Side-chain replacements in a minibinder against an MmcB family DNA repair protein

The surface that the binder covers on the MmcB family DNA repair protein of Phascolarctobacterium faecium is drawn from both ends of the target's chain. A helix near the amino terminus, the loop that follows it and nearby strands form one part, and a helical stretch near the carboxyl terminus forms the other. The binder is a helical protein of 91 residues that meets this surface mainly through its third and fourth helices.

The target sequence is: MTEVEIQKRIAYQFGLINGNIVLPNVFLPAGRCGQYEADLLYITPKRYCTEIEIKISMADFKADLKKKIYHTSDIVRNFYYAFPHELYQENSTEINQILSDSDAGIMAVKDFQGRCVRILRDPKPRRHIEPIKEQKLYDLLRIGCMKWYTANRM

The starting binder sequence is: NSGSPKELRRKAREIVAAHGKFETAEAYMQYVKDQRKAGKLSLKDANAFVTFFIFELMEYVAAGDKEKALQYTRVYFEAAEIQKEMRKEAQ

Predicted starting complex, target first:
Amino acid sequence: MTEVEIQKRIAYQFGLINGNIVLPNVFLPAGRCGQYEADLLYITPKRYCTEIEIKISMADFKADLKKKIYHTSDIVRNFYYAFPHELYQENSTEINQILSDSDAGIMAVKDFQGRCVRILRDPKPRRHIEPIKEQKLYDLLRIGCMKWYTANRM
Amino acid sequence: NSGSPKELRRKAREIVAAHGKFETAEAYMQYVKDQRKAGKLSLKDANAFVTFFIFELMEYVAAGDKEKALQYTRVYFEAAEIQKEMRKEAQ
């Protein structure tokens, strides 16, 4: 499965099925002046944000672990790694060992329509993170909705 | 195939239109609440309204209409909560 195919599966399940708003490839603030691109951001009815980082190879997953500012946004309450189902099955012991001290949740994504995302481990939430305000929600919608249209993901 | 976002939107618009055409996001949502209270809202109807609301919010975002985009965002979230409750009841 490609990254975009995984994005669509997650967006379908957490968006249309589970009633969140899911946005692809949005830049999130990190520290005072930094930012990074999230693969997916989903926003709950109470406006809590969850970031999802998609890894389609073990090499890319291990490289991600070295990036200090990534996945540190002060608007993100929950963080998940998402893997293709097959990648997780083949590497589950190593993935869980690497993430043993991490607050990250784990998703596995299967290649079919419907409920194709399995939550393998819940994240430990960053409890100090407040819900985003409606102005920030609108700003993220403008960026994220345009990326759905531009990429022909819709 | 029939699973495309365009086809999902078209089907949702047909179902919602069969219920009526309303002027505002709030009017659509009040209708949904009234139908649910009266026992006249099916799960198929709820799914259609949720789908209709998310596509309306996306269209208003694309049009630069912040006020309507946020109005439809709020009703999307409200309808999604009703949909979740109805799924639980069906189990």

All structures described here are computed, and every effect on binding is a prediction drawn from them, with nothing measured. Each candidate makes one replacement in the parent, the best design so far, and is compared with it.

The first candidate carries K66S, in the binder's fourth helix, where Lys66 hydrogen-bonds to the target's Gln135 and lies against Tyr138. Relative to the parent, it shows a loss of predicted affinity and is set aside. The complex cannot be modelled reliably, so the serine's contacts are unknown. A plausible reading is that serine is too short either to reach the glutamine or to cover the tyrosine ring as the lysine's carbon chain does.

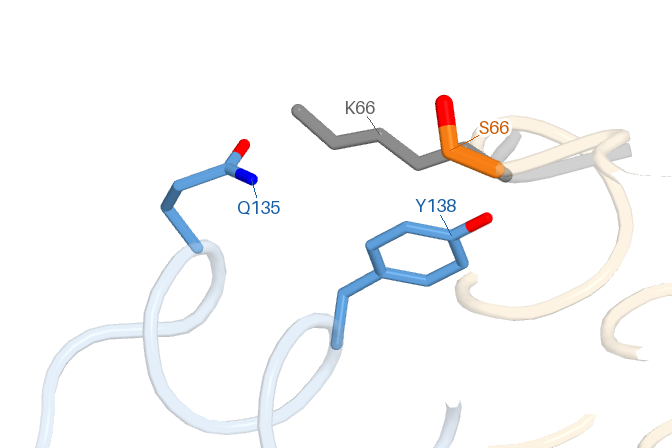
K66S beside the target's Gln135 and Tyr138, with the old side chain in gray, the new one in orange and target residues in blue. Each close-up shows one of several predicted models, with close polar atoms joined by dashes; the text counts only contacts that most of the models share.

In the third helix, V61W replaces a valine that sits against Leu141, Arg142 and Cys145 of the target. Predicted binding moves sharply downward, and the valine stays. Here too the model gives no dependable placement of the binder. Valine presumably fits closely against the target's helix, leaving too little room for an indole ring.

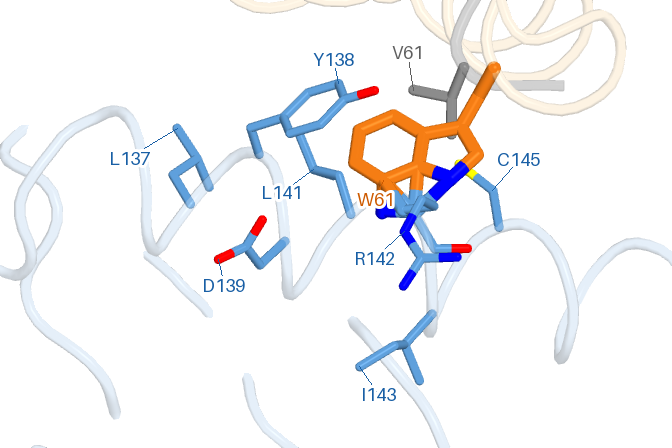
V61W with the surrounding target residues, including Leu141, Arg142 and Cys145.

One turn earlier in that helix, M58F alters a methionine that touches the target's Met154. With this replacement, the binder is predicted to rank above the parent, and it becomes the new parent. Phe58 rests on the target's Cys145 and Tyr149 instead of Met154. A flat, rigid ring probably covers this largely nonpolar face of the helix better than a flexible methionine can.

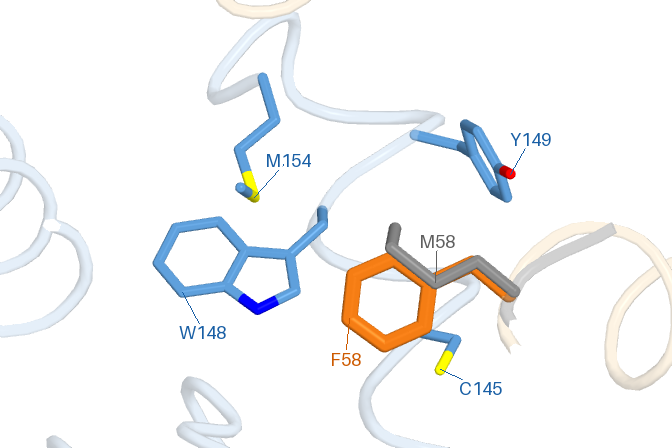
M58F near the target's Cys145, Trp148, Tyr149 and Met154.

Q83R concerns a glutamine in the fourth helix that only grazes the target's Leu16 and Ile17. The change helps predicted binding greatly and is carried forward. Arg83 hydrogen-bonds to the backbone of both residues, and the binder's Thr51 also comes to lie against Leu16. These target residues are near the end of a helix, where backbone carbonyls often lack partners. Arginine likely suits the site because it has the reach to deliver a positively charged group of hydrogen-bond donors to them.

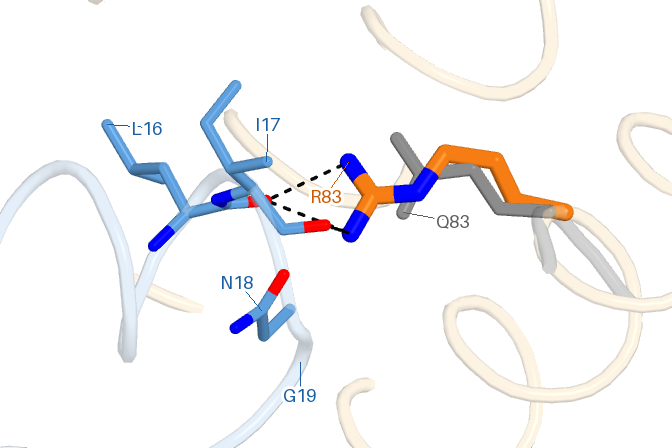
Q83R beside the target's Leu16, Ile17, Asn18 and Gly19.

The next candidate, M29A, shortens a methionine in the second helix that has no consistent contact with the target. It shows essentially no change in predicted affinity, and the parent is kept. Alanine is likewise out of contact, as might be expected of a position away from the interface.

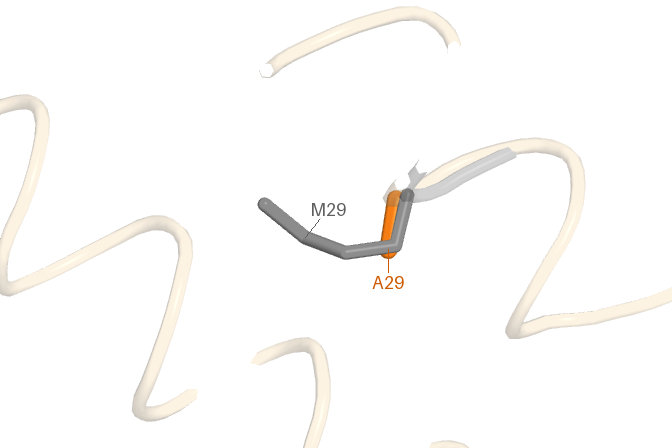
M29A, with no target residue near enough to be drawn.

I54H, in the third helix, replaces an isoleucine that lightly brushes the target's Leu16 and Asn20. Modelled binding shifts upward, and this candidate becomes the parent. His54 settles against Leu16, while the binder's Phe58 gains contact with the target's Leu23 and Leu141. The benefit may therefore be partly indirect, with the flat imidazole allowing the phenylalanine one turn away to sit deeper among nonpolar side chains.

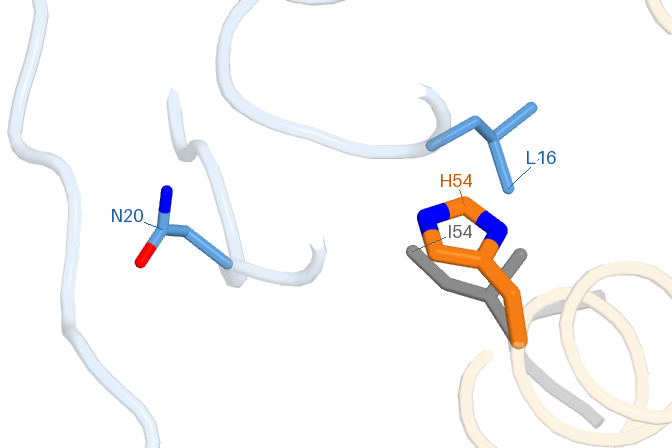
I54H next to the target's Leu16 and Asn20.

In the fourth helix, Y76S replaces a tyrosine that lies across the target's Gly19, Asn20 and Ile21 and hydrogen-bonds to the backbone of Gly15 and Asn20. The resulting binder is expected to rank far below the parent and is discarded. Ser76 keeps no lasting hold on the target, and other binder residues lose contacts too: Phe58 with Trp148, Phe77 with Asn20, and Arg83 with the backbone of Leu16. New contacts from the binder's Gly3, Pro5 and His54 to the target's Tyr12, Leu16 and Gly15, respectively, do not compensate. Changes so widespread suggest that the binder shifts on the surface when this large side chain is removed.

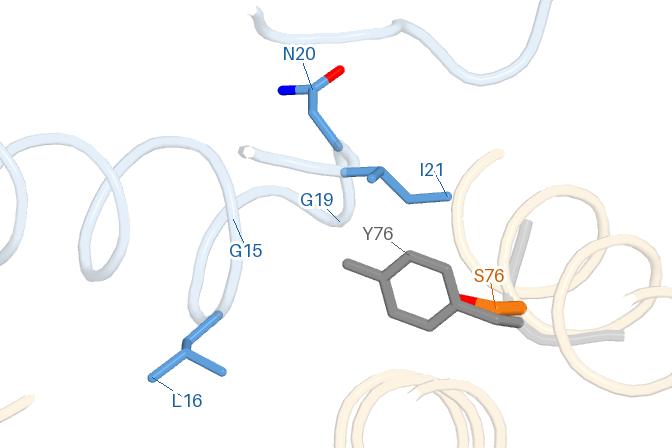
Y76S with the target's Gly15, Leu16, Gly19, Asn20 and Ile21.

Y76F removes only the hydroxyl of the same tyrosine, the group that bonds to the target's backbone. The change is about neutral for predicted binding, and the parent retains tyrosine. Phe76 still covers the target's Gly19, Asn20 and Ile21, although the hydrogen bonds are gone. The ring thus appears to supply most of the value of this position, perhaps because glycine, having no side chain, lets it lie close to the loop.

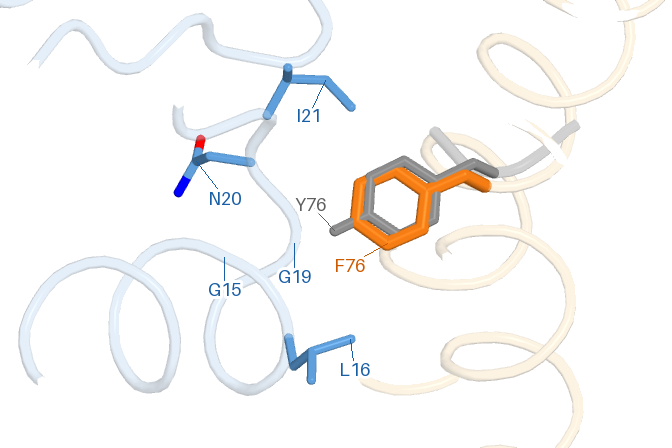
Y76F against the target's Gly15, Leu16, Gly19, Asn20 and Ile21.

F55Y adds a hydroxyl to a phenylalanine in the third helix that rests on the target's Met154. Computed affinity is much the same as the parent's, so the replacement is not adopted. Tyr55 keeps Met154 and also reaches the target's Leu16, but the added contact seems too peripheral to matter.

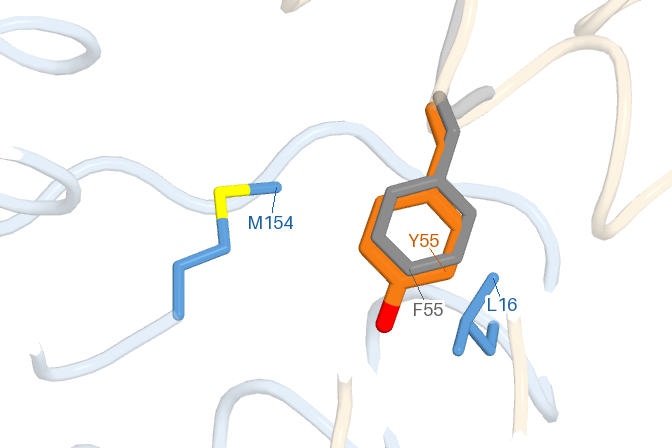
F55Y near the target's Leu16 and Met154.

S2N lies in the loop at the binder's amino terminus, where the serine has no regular partner on the target. Predicted binding moves in neither direction to any real extent, and the parent stands. Asparagine finds no partner either, which fits an exchange of small polar residues outside the interface.

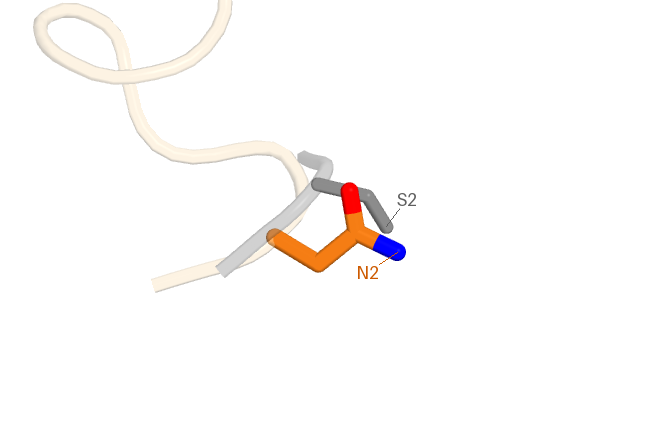
S2N, with no target residue close enough to appear.

F77L replaces a phenylalanine in the fourth helix that lies against the target's Asn20, Ile21, Thr44 and Pro45. With leucine here, the binder is predicted to fall well below the parent and is dropped. Leu77 holds on to Ile21 and Pro45 but no longer meets Asn20 or Thr44. The binder's Glu81 picks up Pro45, while Phe58 loses the target's Leu23 and Leu141. Nonpolar character alone is apparently insufficient, and the breadth of the ring may be needed both to span this patch and to keep the third helix seated.

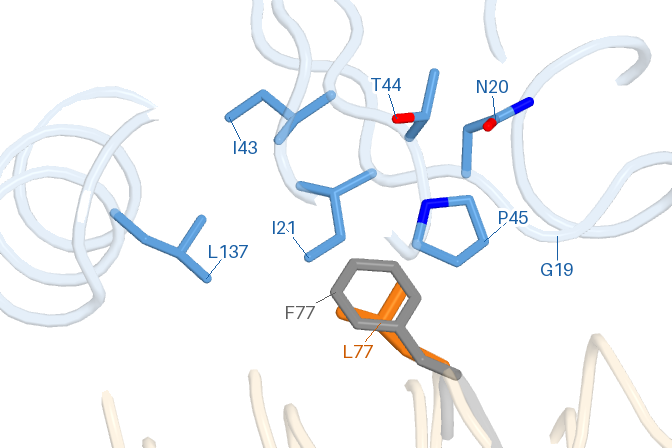
F77L among target residues including Asn20, Ile21, Thr44 and Pro45.

F58I returns to the third helix, where the parent's phenylalanine now nestles among the target's Leu23, Leu141, Cys145 and Trp148. The change hurts predicted binding, and phenylalanine is kept. Ile58 makes only a glancing contact with Cys145. Isoleucine is short and branches near the backbone, so it probably cannot reach into the hollow that the ring fills. Methionine also ranks below phenylalanine here, which points to a preference for shape as well as for a nonpolar side chain.

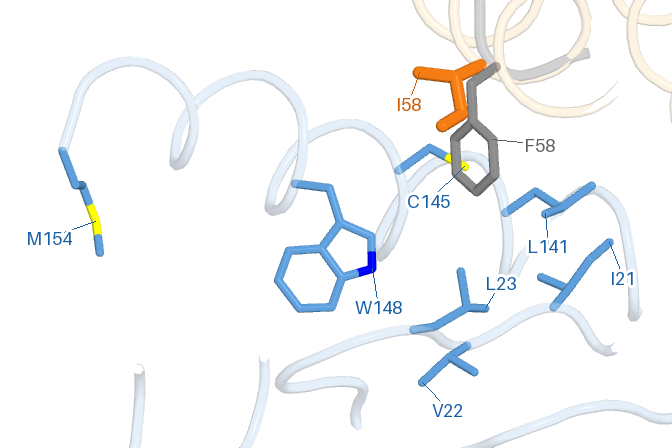
F58I with target residues including Leu23, Leu141, Cys145 and Trp148.

F55Q puts a polar side chain in place of the ring that touches the target's Met154. This candidate shows about the same predicted affinity as the parent, which remains in place. Gln55 has no persistent contact with the target. Since phenylalanine, tyrosine and glutamine all fare alike, the contact with Met154, the last residue of the target sequence, seems to contribute little.

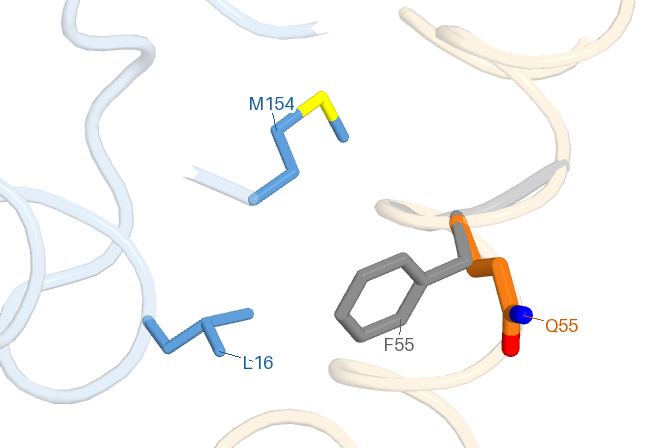
F55Q in the vicinity of the target's Leu16 and Met154.

Y76K exchanges the tyrosine that covers the target's Gly19, Asn20 and Ile21, and bonds to the nearby backbone, for a flexible, charged residue. The direction of predicted binding is downward, and tyrosine is retained. Lys76 preserves the hydrogen bonds to Gly15 and Asn20 and still touches Gly19, but it no longer lies against Asn20 or Ile21, and the binder's Phe58 loses Trp148. The variants at this position read consistently: the ring without the bonds holds its ground, the bonds without the ring do worse, and having neither is much worse. Aromatic packing is therefore likely the main requirement.

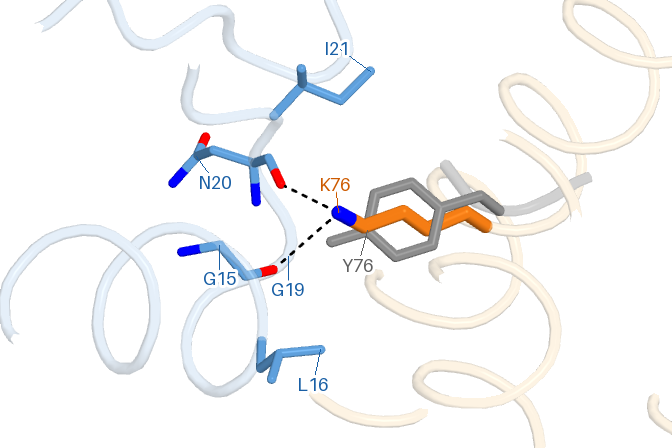
Y76K alongside the target's Gly15, Leu16, Gly19, Asn20 and Ile21.

R83A truncates the arginine that hydrogen-bonds to the backbone of the target's Leu16 and Ile17. With alanine, the binder is expected to rank below the parent, and arginine stays. Ala83 is out of touch with the target, and the binder's Phe58 loses Leu23. Neither alanine nor the original glutamine makes the backbone bonds, which supports the inference that they underlie arginine's advantage.

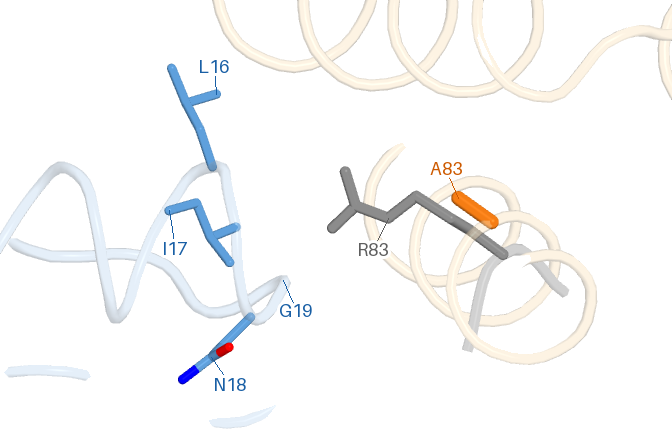
R83A near the target's Leu16, Ile17, Asn18 and Gly19.

The best design overall combines M58F, Q83R and I54H. It is predicted to bind far better than the starting design, and its interface is modelled with confidence.

Its sequence is: NSGSPKELRRKAREIVAAHGKFETAEAYMQYVKDQRKAGKLSLKDANAFVTFFHFELFEYVAAGDKEKALQYTRVYFEAAEIRKEMRKEAQ

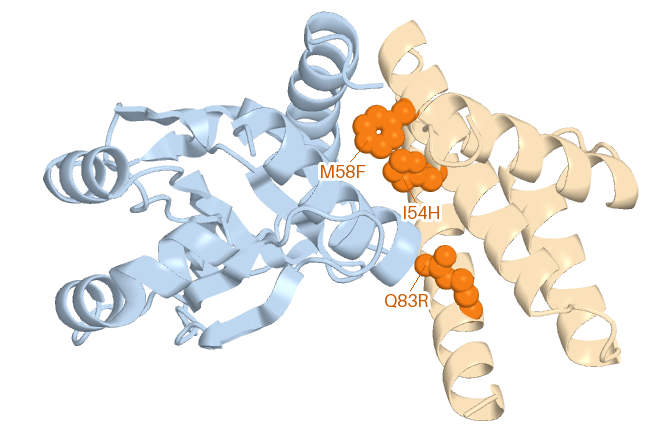
The whole final complex, with the target in pale blue, the binder in pale orange and the side chains that differ from the start as orange spheres.

The predictions favor a binder that presents aromatic rings at positions 58, 76 and 77. Phe58 fills the hollow formed by the target's Leu23, Leu141, Cys145 and Trp148, tyrosine or phenylalanine at 76 covers Gly19 to Ile21, and Phe77 spans Asn20, Ile21, Thr44 and Pro45. Around this core, they favor arginine at 83 to bond with the target's backbone, histidine at 54 against Leu16, a compact valine at 61, and lysine at 66 to reach Gln135 and Tyr138. The binder's Glu59 hydrogen-bonds to the target's Tyr149 and its Arg74 forms a salt bridge with Glu134, though neither is tested by replacement. Positions 2, 29 and 55 tolerate the changes tried. The predictions argue against tryptophan's bulk at 61, short side chains at 66 and 83, and giving up any of the central rings for an aliphatic or polar residue.